# Reviewing a nanobody against a DUF1902 protein

The starting design is a 118-residue nanobody that lies against a helical face and a neighboring strand of a DUF1902 domain-containing protein from Candidatus Kaiserbacteria. Structures and outcomes here are a prediction model's assessment, not laboratory measurements.

Target sequence: MNTFEKGTVKILLYKDTESGVWYGSALEFNLTVDGDDREVVFLELSRAIKDYIVSAREIGSAALLNQEADPDLLALWYAHSENRALATPSPYTPYLAGTESIAHG

Starting nanobody: QVQLQESGGGLVQAGGSLRLSCAASGTTSSIVFEGWYRQAPGKERELVAGINGNGNTTYADSVKSRFTISRDNAKNTVYLQMNSLKPEDTAVYYCAALVRSRSFRVYWGQGTQVTVSS

Predicted starting complex, target first:
Amino acid sequence: MNTFEKGTVKILLYKDTESGVWYGSALEFNLTVDGDDREVVFLELSRAIKDYIVSAREIGSAALLNQEADPDLLALWYAHSENRALATPSPYTPYLAGTESIAHG
Amino acid sequence: QVQLQESGGGLVQAGGSLRLSCAASGTTSSIVFEGWYRQAPGKERELVAGINGNGNTTYADSVKSRFTISRDNAKNTVYLQMNSLKPEDTAVYYCAALVRSRSFRVYWGQGTQVTVSS
Repeated sequence: MNTFEKGTVKILLYKDTESGVWYGSALEFNLTVDGDDREVVFLELSRAIKDYIVSAREIGSAALLNQEADPDLLALWYAHSENRALATPSPYTPYLAGTESIAHG
Repeated sequence: QVQLQESGGGLVQAGGSLRLSCAASGTTSSIVFEGWYRQAPGKERELVAGINGNGNTTYADSVKSRFTISRDNAKNTVYLQMNSLKPEDTAVYYCAALVRSRSFRVYWGQGTQVTVSS
């Protein structure tokens, strides 16, 4: 369980295979950013995560840091991080499956 | 960009019910979380109930099964139905919203007093 002071959030950088649009998601925050440039989307996701954590502290709701993740994105995250194929096809091509720390600040 | 107006507070006997309303105006399509908070004298403000953009709800343990949060998207209004009220529920109740634009911002209402007499 994430707190305001510690924890991690799963991040996924992925592309819609049909449209070519890039996405970045913080899974336990249900926070997604999109764009045409992979590197910009990654930078924007990183900024959005920091702003989200600050806002969750201000509003005083740790539940915002511990949401139920989208099951399809979560499956894609585990599959990519473990270098395994999905049981069912995904409309998304993963690029990065990682974590970000929830740290004071 | 978002303004919150609470209503529905007042004096009620223990065991009674009350429904609080939080009407939102402005750029309400950007709201990602709305919550009811309460603060009793000498205590810290606490989250009572919250609802996210997906409709998922969360509750403080002290109010589970007695309080219900809901949202009417057509009216941009969030409700807190408070049943089986206890004197311990006496507090100022605040509505808050987390709004996403280029960044995240928190907006608070002014608060409404709920007093539960024994």

Numbering is sequential along each chain, not by an antibody scheme. Binder F33 in CDR1, framework Y37 and W108, and CDR3 residues A96 and V106 surround target I59, whose backbone also hydrogen-bonds to Y37. Elsewhere in CDR3, L98 and F104 meet target Y52, and R100 hydrogen-bonds to the backbone of target T32. In CDR2, N52 hydrogen-bonds to target Q67.

Every edit is to the binder, and each variant is built on and compared with the incumbent, the best design so far.

## F33->L / R100->P / V106->P

Binder F33 covers target I59 and L64, R100 bonds to target T32, and V106 rests on target S55, E58 and I59. The combination is computed to be unfavorable, and the variant cannot be placed reliably. Two prolines may distort CDR3, while leucine offers less surface than the ring.

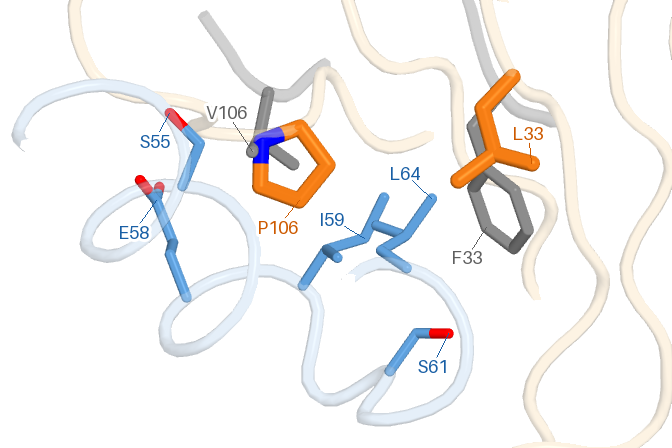
F33->L and V106->P, overlaid on the earlier pose near target S55, E58, I59 and L64, with old side chains gray, new ones orange and target residues blue. In every panel, a dashed line is a polar contact in that particular model; the description keeps to bonds found in a majority of the models.

## A96->R / R100->L / R102->K

In CDR3, A96 sits against target I59, R100 holds the target T32 backbone and R102 grazes target R47. The modelled interface deteriorates, leaving no trustworthy pose. Arginine probably crowds I59, and a leucine side chain cannot hydrogen-bond.

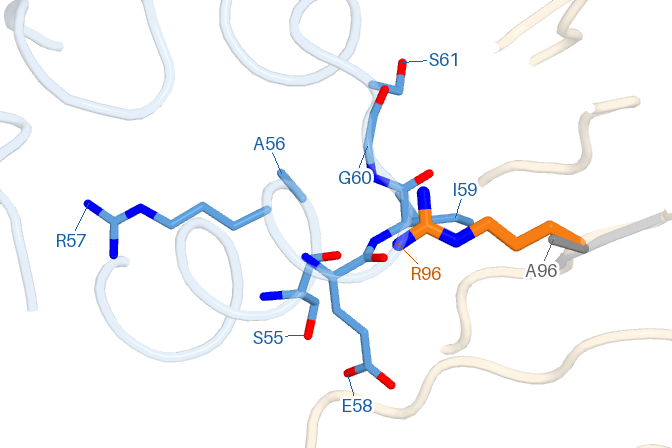
A96->R, overlaid on the earlier pose beside target residues S55 through S61.

## T58->Y / A97->E / F104->W

Binder T58 in CDR2 brushes target A63, A97 brushes target I59, and F104 lies across target L31, D51 and Y52. These edits are computed to be unfavorable, with uncertain docking. All add bulk, and the glutamate may bring charge too near a hydrophobic patch.

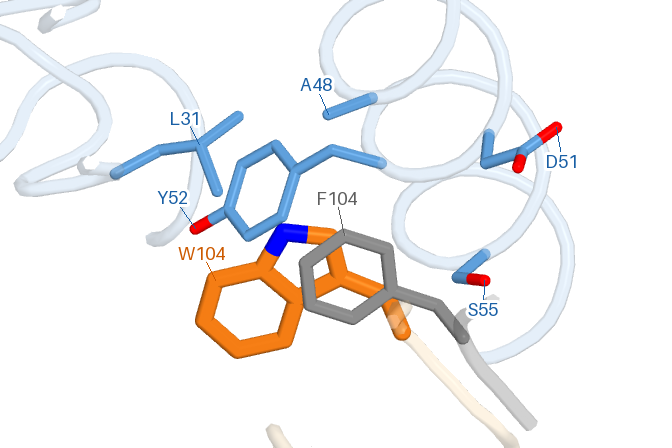
F104->W among target L31, A48, D51, Y52 and S55.

## F33->H / F104->H / R105->Q

Binder F33 meets target I59 and L64, F104 meets target L31, D51 and Y52, and R105 skims target S55. The modelled interface deteriorates and its geometry becomes doubtful. Histidine keeps a ring at both aromatic sites but is likely too small and polar for them.

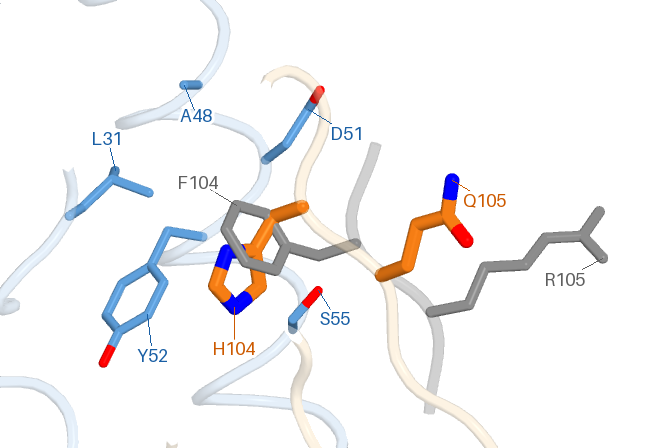
F104->H and R105->Q near target L31, D51, Y52 and S55.

## A96->W / R100->M / R105->L

These CDR3 residues contact target I59, the T32 backbone and, faintly, S55, respectively. Replacing them is computed to be unfavorable, and no dependable pose emerges. Tryptophan may not fit an alanine's space, and methionine lacks arginine's hydrogen-bond donors.

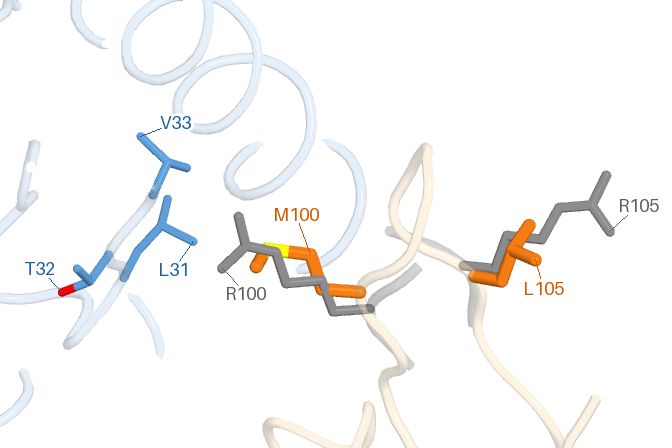
R100->M and R105->L, with target L31, T32 and V33.

## S30->G / T58->S / V106->I

Binder S30 in CDR1 has no lasting contact, T58 grazes target A63, and V106 lies on target S55, E58 and I59. The modelled interface improves greatly, and this variant becomes the incumbent.

Binder G30 stays clear and S58 still grazes A63. I106 rests on target E58 and I59 but no longer S55. Binder R100 gains contact with target L31, while A96 loses I59. Isoleucine's extra carbon may seat CDR3 better, although no edit is isolated and the contacts hardly explain so large a gain.

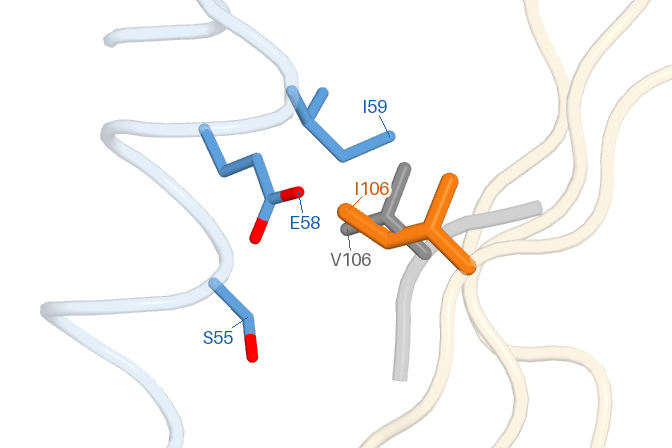
V106->I against target S55, E58 and I59.

## S58->D / L98->T

Binder S58 is at the rim by target A63, and L98 in the incumbent lies against target S55 and I59. The pair is computed to be strongly unfavorable, with no credible placement. Threonine likely gives up hydrophobic coverage, and aspartate adds charge facing an already acidic target.

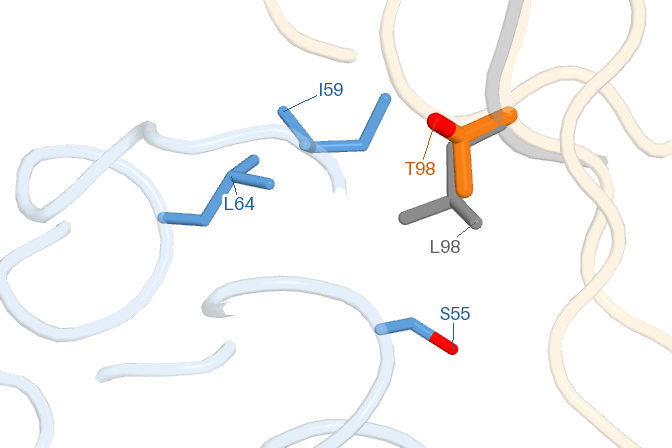
L98->T, overlaid on the earlier pose near target S55, I59 and L64.

## F33->I / S58->D / R100->Y

Binder F33 spans target I59, S61 and L64, S58 skims target A63, and R100 engages target L31 and T32. The modelled interface deteriorates sharply and the pose is unreliable. Branched isoleucine may not replace a flat ring, nor rigid tyrosine a flexible arginine.

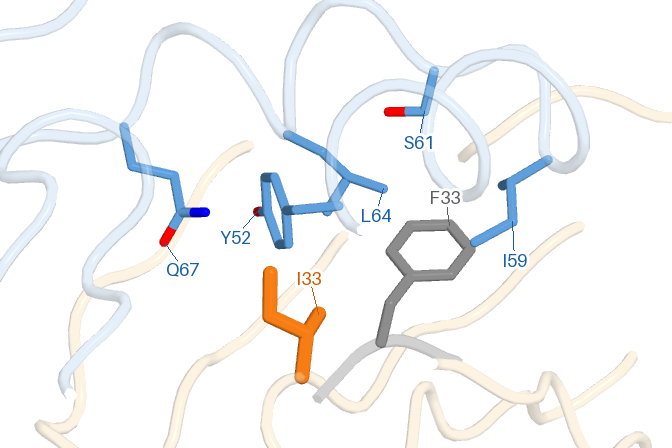
F33->I near target Y52, I59, S61, L64 and Q67.

## S29->A / N56->G / F104->N

Binder S29 in CDR1 and N56 in CDR2 make no steady contact, whereas F104 covers target L31, D51, Y52 and S55. The result is computed to be highly unfavorable, and docking is unresolved. Losing the phenyl ring is the likeliest cause, though loop effects remain possible.

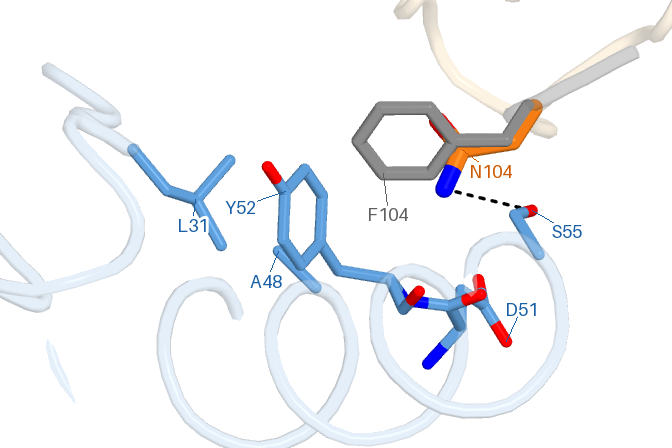
F104->N facing target L31, A48, D51, Y52 and S55.

## V32->I / R100->V / I106->Y

Binder V32 in CDR1 just reaches target L64, R100 holds target L31 and T32, and I106 lies on target E58 and I59. The modelled interface deteriorates markedly, without a settled pose. Valine cannot keep the side-chain hydrogen bond, and tyrosine may be too large against the helix.

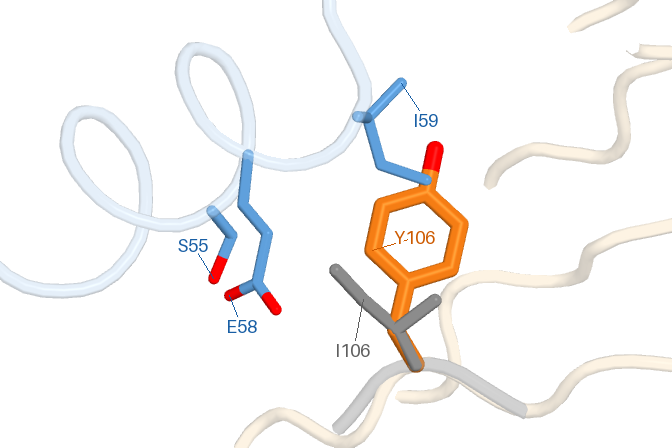
I106->Y, overlaid on the earlier pose by target S55, E58 and I59.

## F33->W / R100->L / I106->R

Binder F33 covers target I59, S61 and L64, R100 meets target L31 and T32, and I106 meets target E58 and I59. Together the edits are computed to be strongly unfavorable.

Binder W33 keeps I59 and L64 but loses S61, and L100 only brushes the target strand. R106 contacts E58 and bonds to its backbone but leaves I59, while binder N52 settles against target Q67. The new hydrogen bond apparently cannot repay the lost T32 bond and hydrophobic contact.

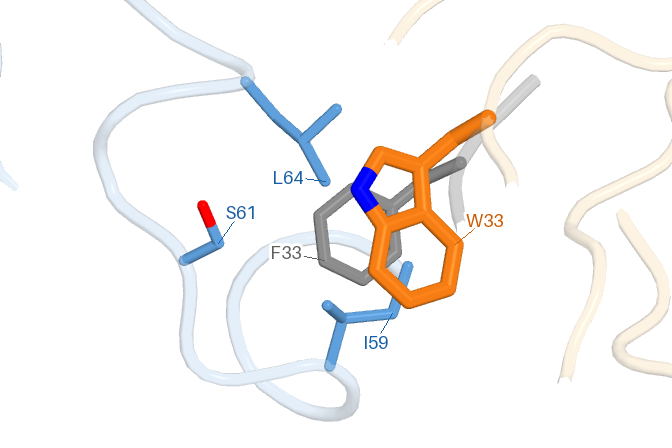
F33->W over target I59, S61 and L64.

## F33->P / N52->K / L98->I

Binder F33 and L98 both touch target I59, and N52 lightly touches target L64 and Q67. The modelled interface deteriorates severely, leaving the orientation in doubt. Proline removes the aromatic face and may disturb the backbone, while lysine puts charge near L64.

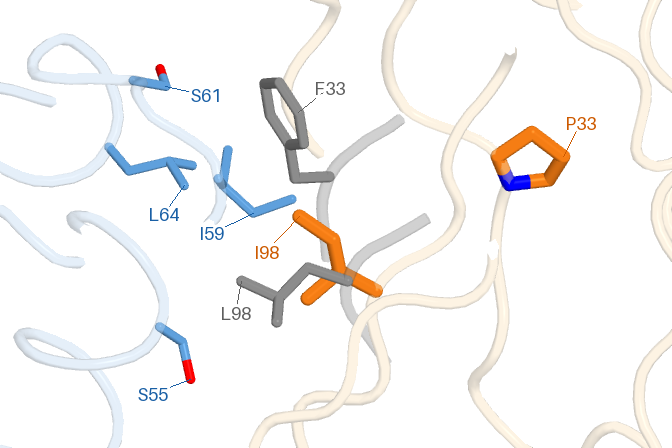
F33->P and L98->I, overlaid on the earlier pose with target S55, I59, S61 and L64.

## F33->W / S58->Y / I106->H

Binder F33 and I106 flank target I59, and S58 grazes target A63. This set is computed to be very unfavorable and yields no convincing complex. Larger rings at all three sites may prevent a close approach.

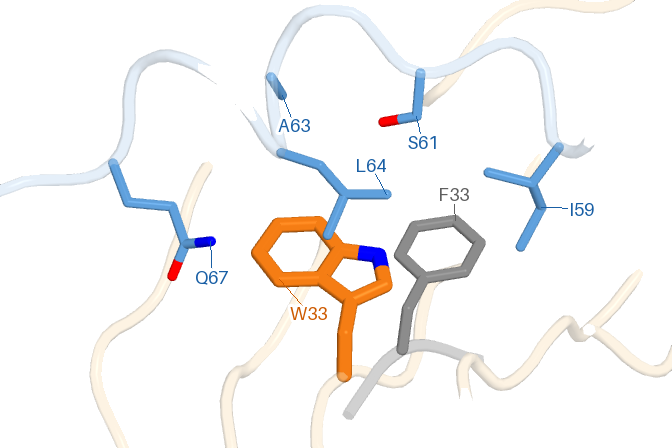
F33->W near target I59, S61, A63, L64 and Q67.

## N54->S / R100->S / F104->Y

Binder N54 in CDR2 skims target N30 and Q67, R100 bonds to target T32, and F104 covers target L31, D51, Y52 and S55. The modelled interface deteriorates heavily, and placement is uncertain. Serine is probably too short to reach T32, so the tyrosine hydroxyl cannot be judged separately.

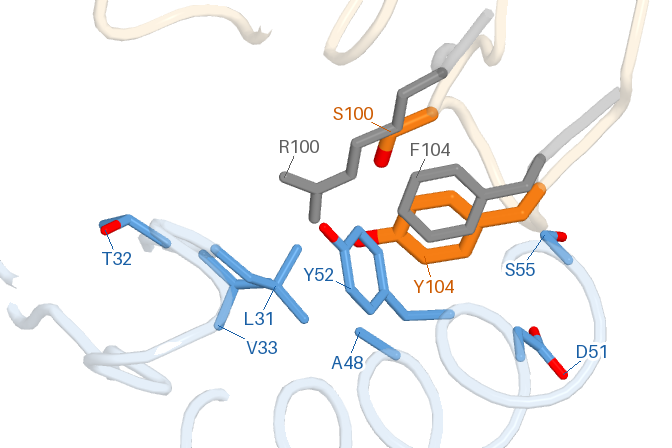
F104->Y and R100->S beside target L31, T32, D51 and Y52.

## N52->K / N54->D

Both CDR2 asparagines make light contact, N52 with target L64 and Q67, N54 with target N30 and Q67. The change is computed to be strongly unfavorable. Binder K52 leans on L64, D54 has no stable partner, and neither retains Q67. Introducing charges without a salt bridge to the target may explain the cost.

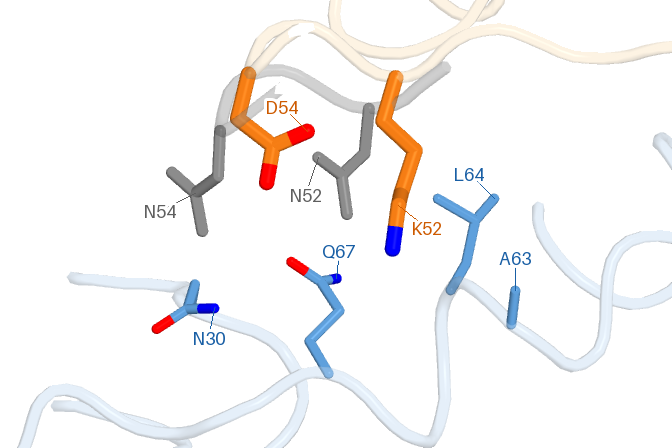
N52->K and N54->D near target N30, A63, L64 and Q67.

## I31->L / F33->Y

In CDR1, I31 makes no persistent target contact and F33 spans target I59, S61 and L64. The modelled interface improves, and both edits join the incumbent.

Binder Y33 keeps the same partners, binder L31 stays off the target, and A96 regains target I59. Tyrosine preserves the six-membered ring, which may matter here. No new hydrogen bond appears, and the gain could equally come from the leucine adjusting the loop.

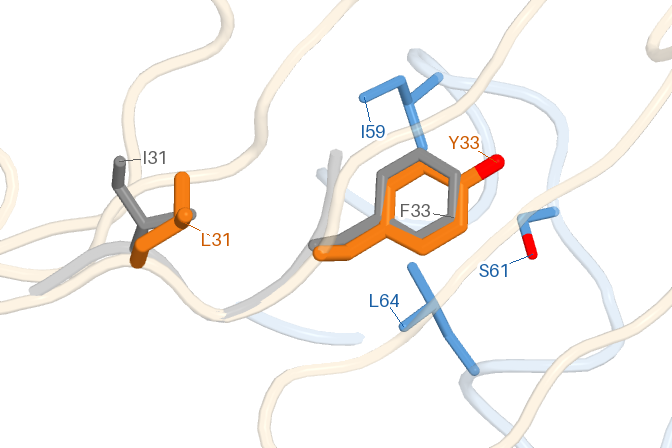
F33->Y and I31->L, with target I59, S61 and L64.

## Y33->R / A96->P / L98->A

Binder Y33 covers target I59, S61 and L64, A96 touches target I59, and L98 touches target S55. The edits are computed to be deeply unfavorable, with no reliable arrangement. They likely strip hydrophobic cover from the center, and proline may strain the base of CDR3.

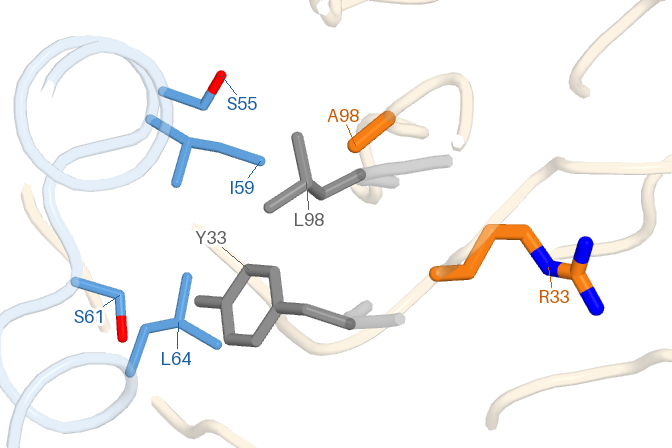
L98->A and Y33->R, overlaid on the earlier pose near target S55, I59, S61 and L64.

## N52->L / N54->S / N56->R

In the incumbent's CDR2, N52 hydrogen-bonds to target Q67, N54 skims target N30 and Q67, and N56 just reaches target E68. This combination is computed to be favorable and is carried forward.

Binder L52 nestles against target L64 and Q67, S54 loses contact, and R56 forms a salt bridge with target E68. Binder L98 gains L64 and I106 regains S55, while framework L47 leaves target S61 and F104 leaves S55. Hydrophobic contact and a matched charge plausibly outweigh the lost hydrogen bond.

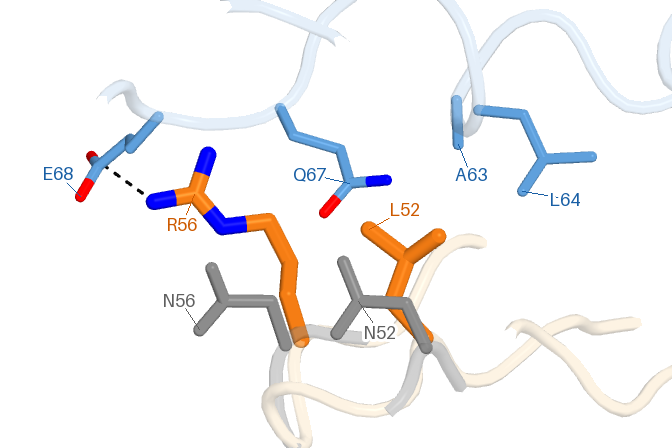
N52->L and N56->R by target A63, L64, Q67 and E68.

## R56->E / L98->I / R100->K

Binder R56 pairs with target E68, L98 contacts target S55 and L64, and R100 engages target L31 and T32. The modelled interface deteriorates. Binder E56 only brushes target N66, Q67 and E68, I98 trades L64 for I59, and K100 keeps L31 but loses the T32 bond. Losing both polar anchors probably explains the decline.

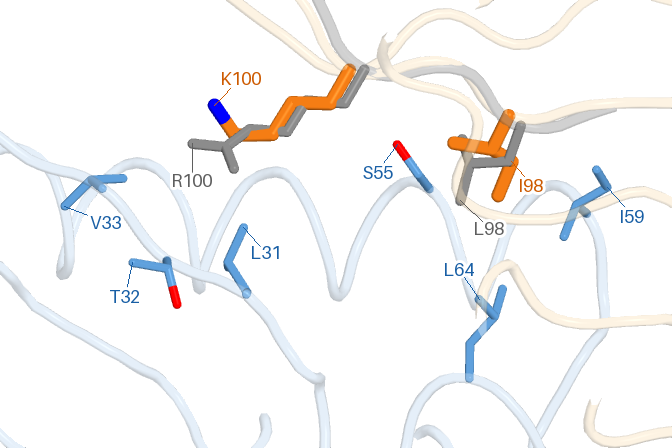
L98->I and R100->K near target L31, T32, S55, I59 and L64.

## The final design and what the target wants

The best design carries S30->G / I31->L / F33->Y / N52->L / N54->S / N56->R / T58->S / V106->I. Its modelled interface is confident and greatly improved over the start.

Final nanobody: QVQLQESGGGLVQAGGSLRLSCAASGTTSGLVYEGWYRQAPGKERELVAGILGSGRTSYADSVKSRFTISRDNAKNTVYLQMNSLKPEDTAVYYCAALVRSRSFRIYWGQGTQVTVSS

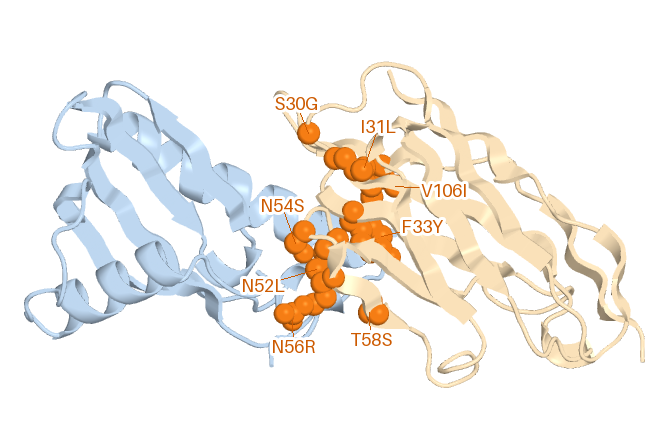
The final complex, with the target pale blue, the binder pale orange and side chains that differ from the start as orange spheres.

The predictions favor close hydrophobic cover of target I59 and L64. On the binder, that means tyrosine or phenylalanine at 33, Y37 with its hydrogen bond to the target backbone, leucine at 52 and 98, small alanine at 96 and isoleucine at 106. Binder F104 extends the cover to target D51 and Y52.

At the edges they favor arginines: binder R56 for target E68, and R100 for target L31 and the T32 backbone. Every variant that replaces R100 or F104 fares worse, although edits always come in groups, so individual preferences remain inferences.

The predictions argue against proline in the contacting loops, bulky residues at binder 58, 96 and 106, tryptophan or non-aromatic residues at 33, lysine at 52, and added acidic side chains in CDR2.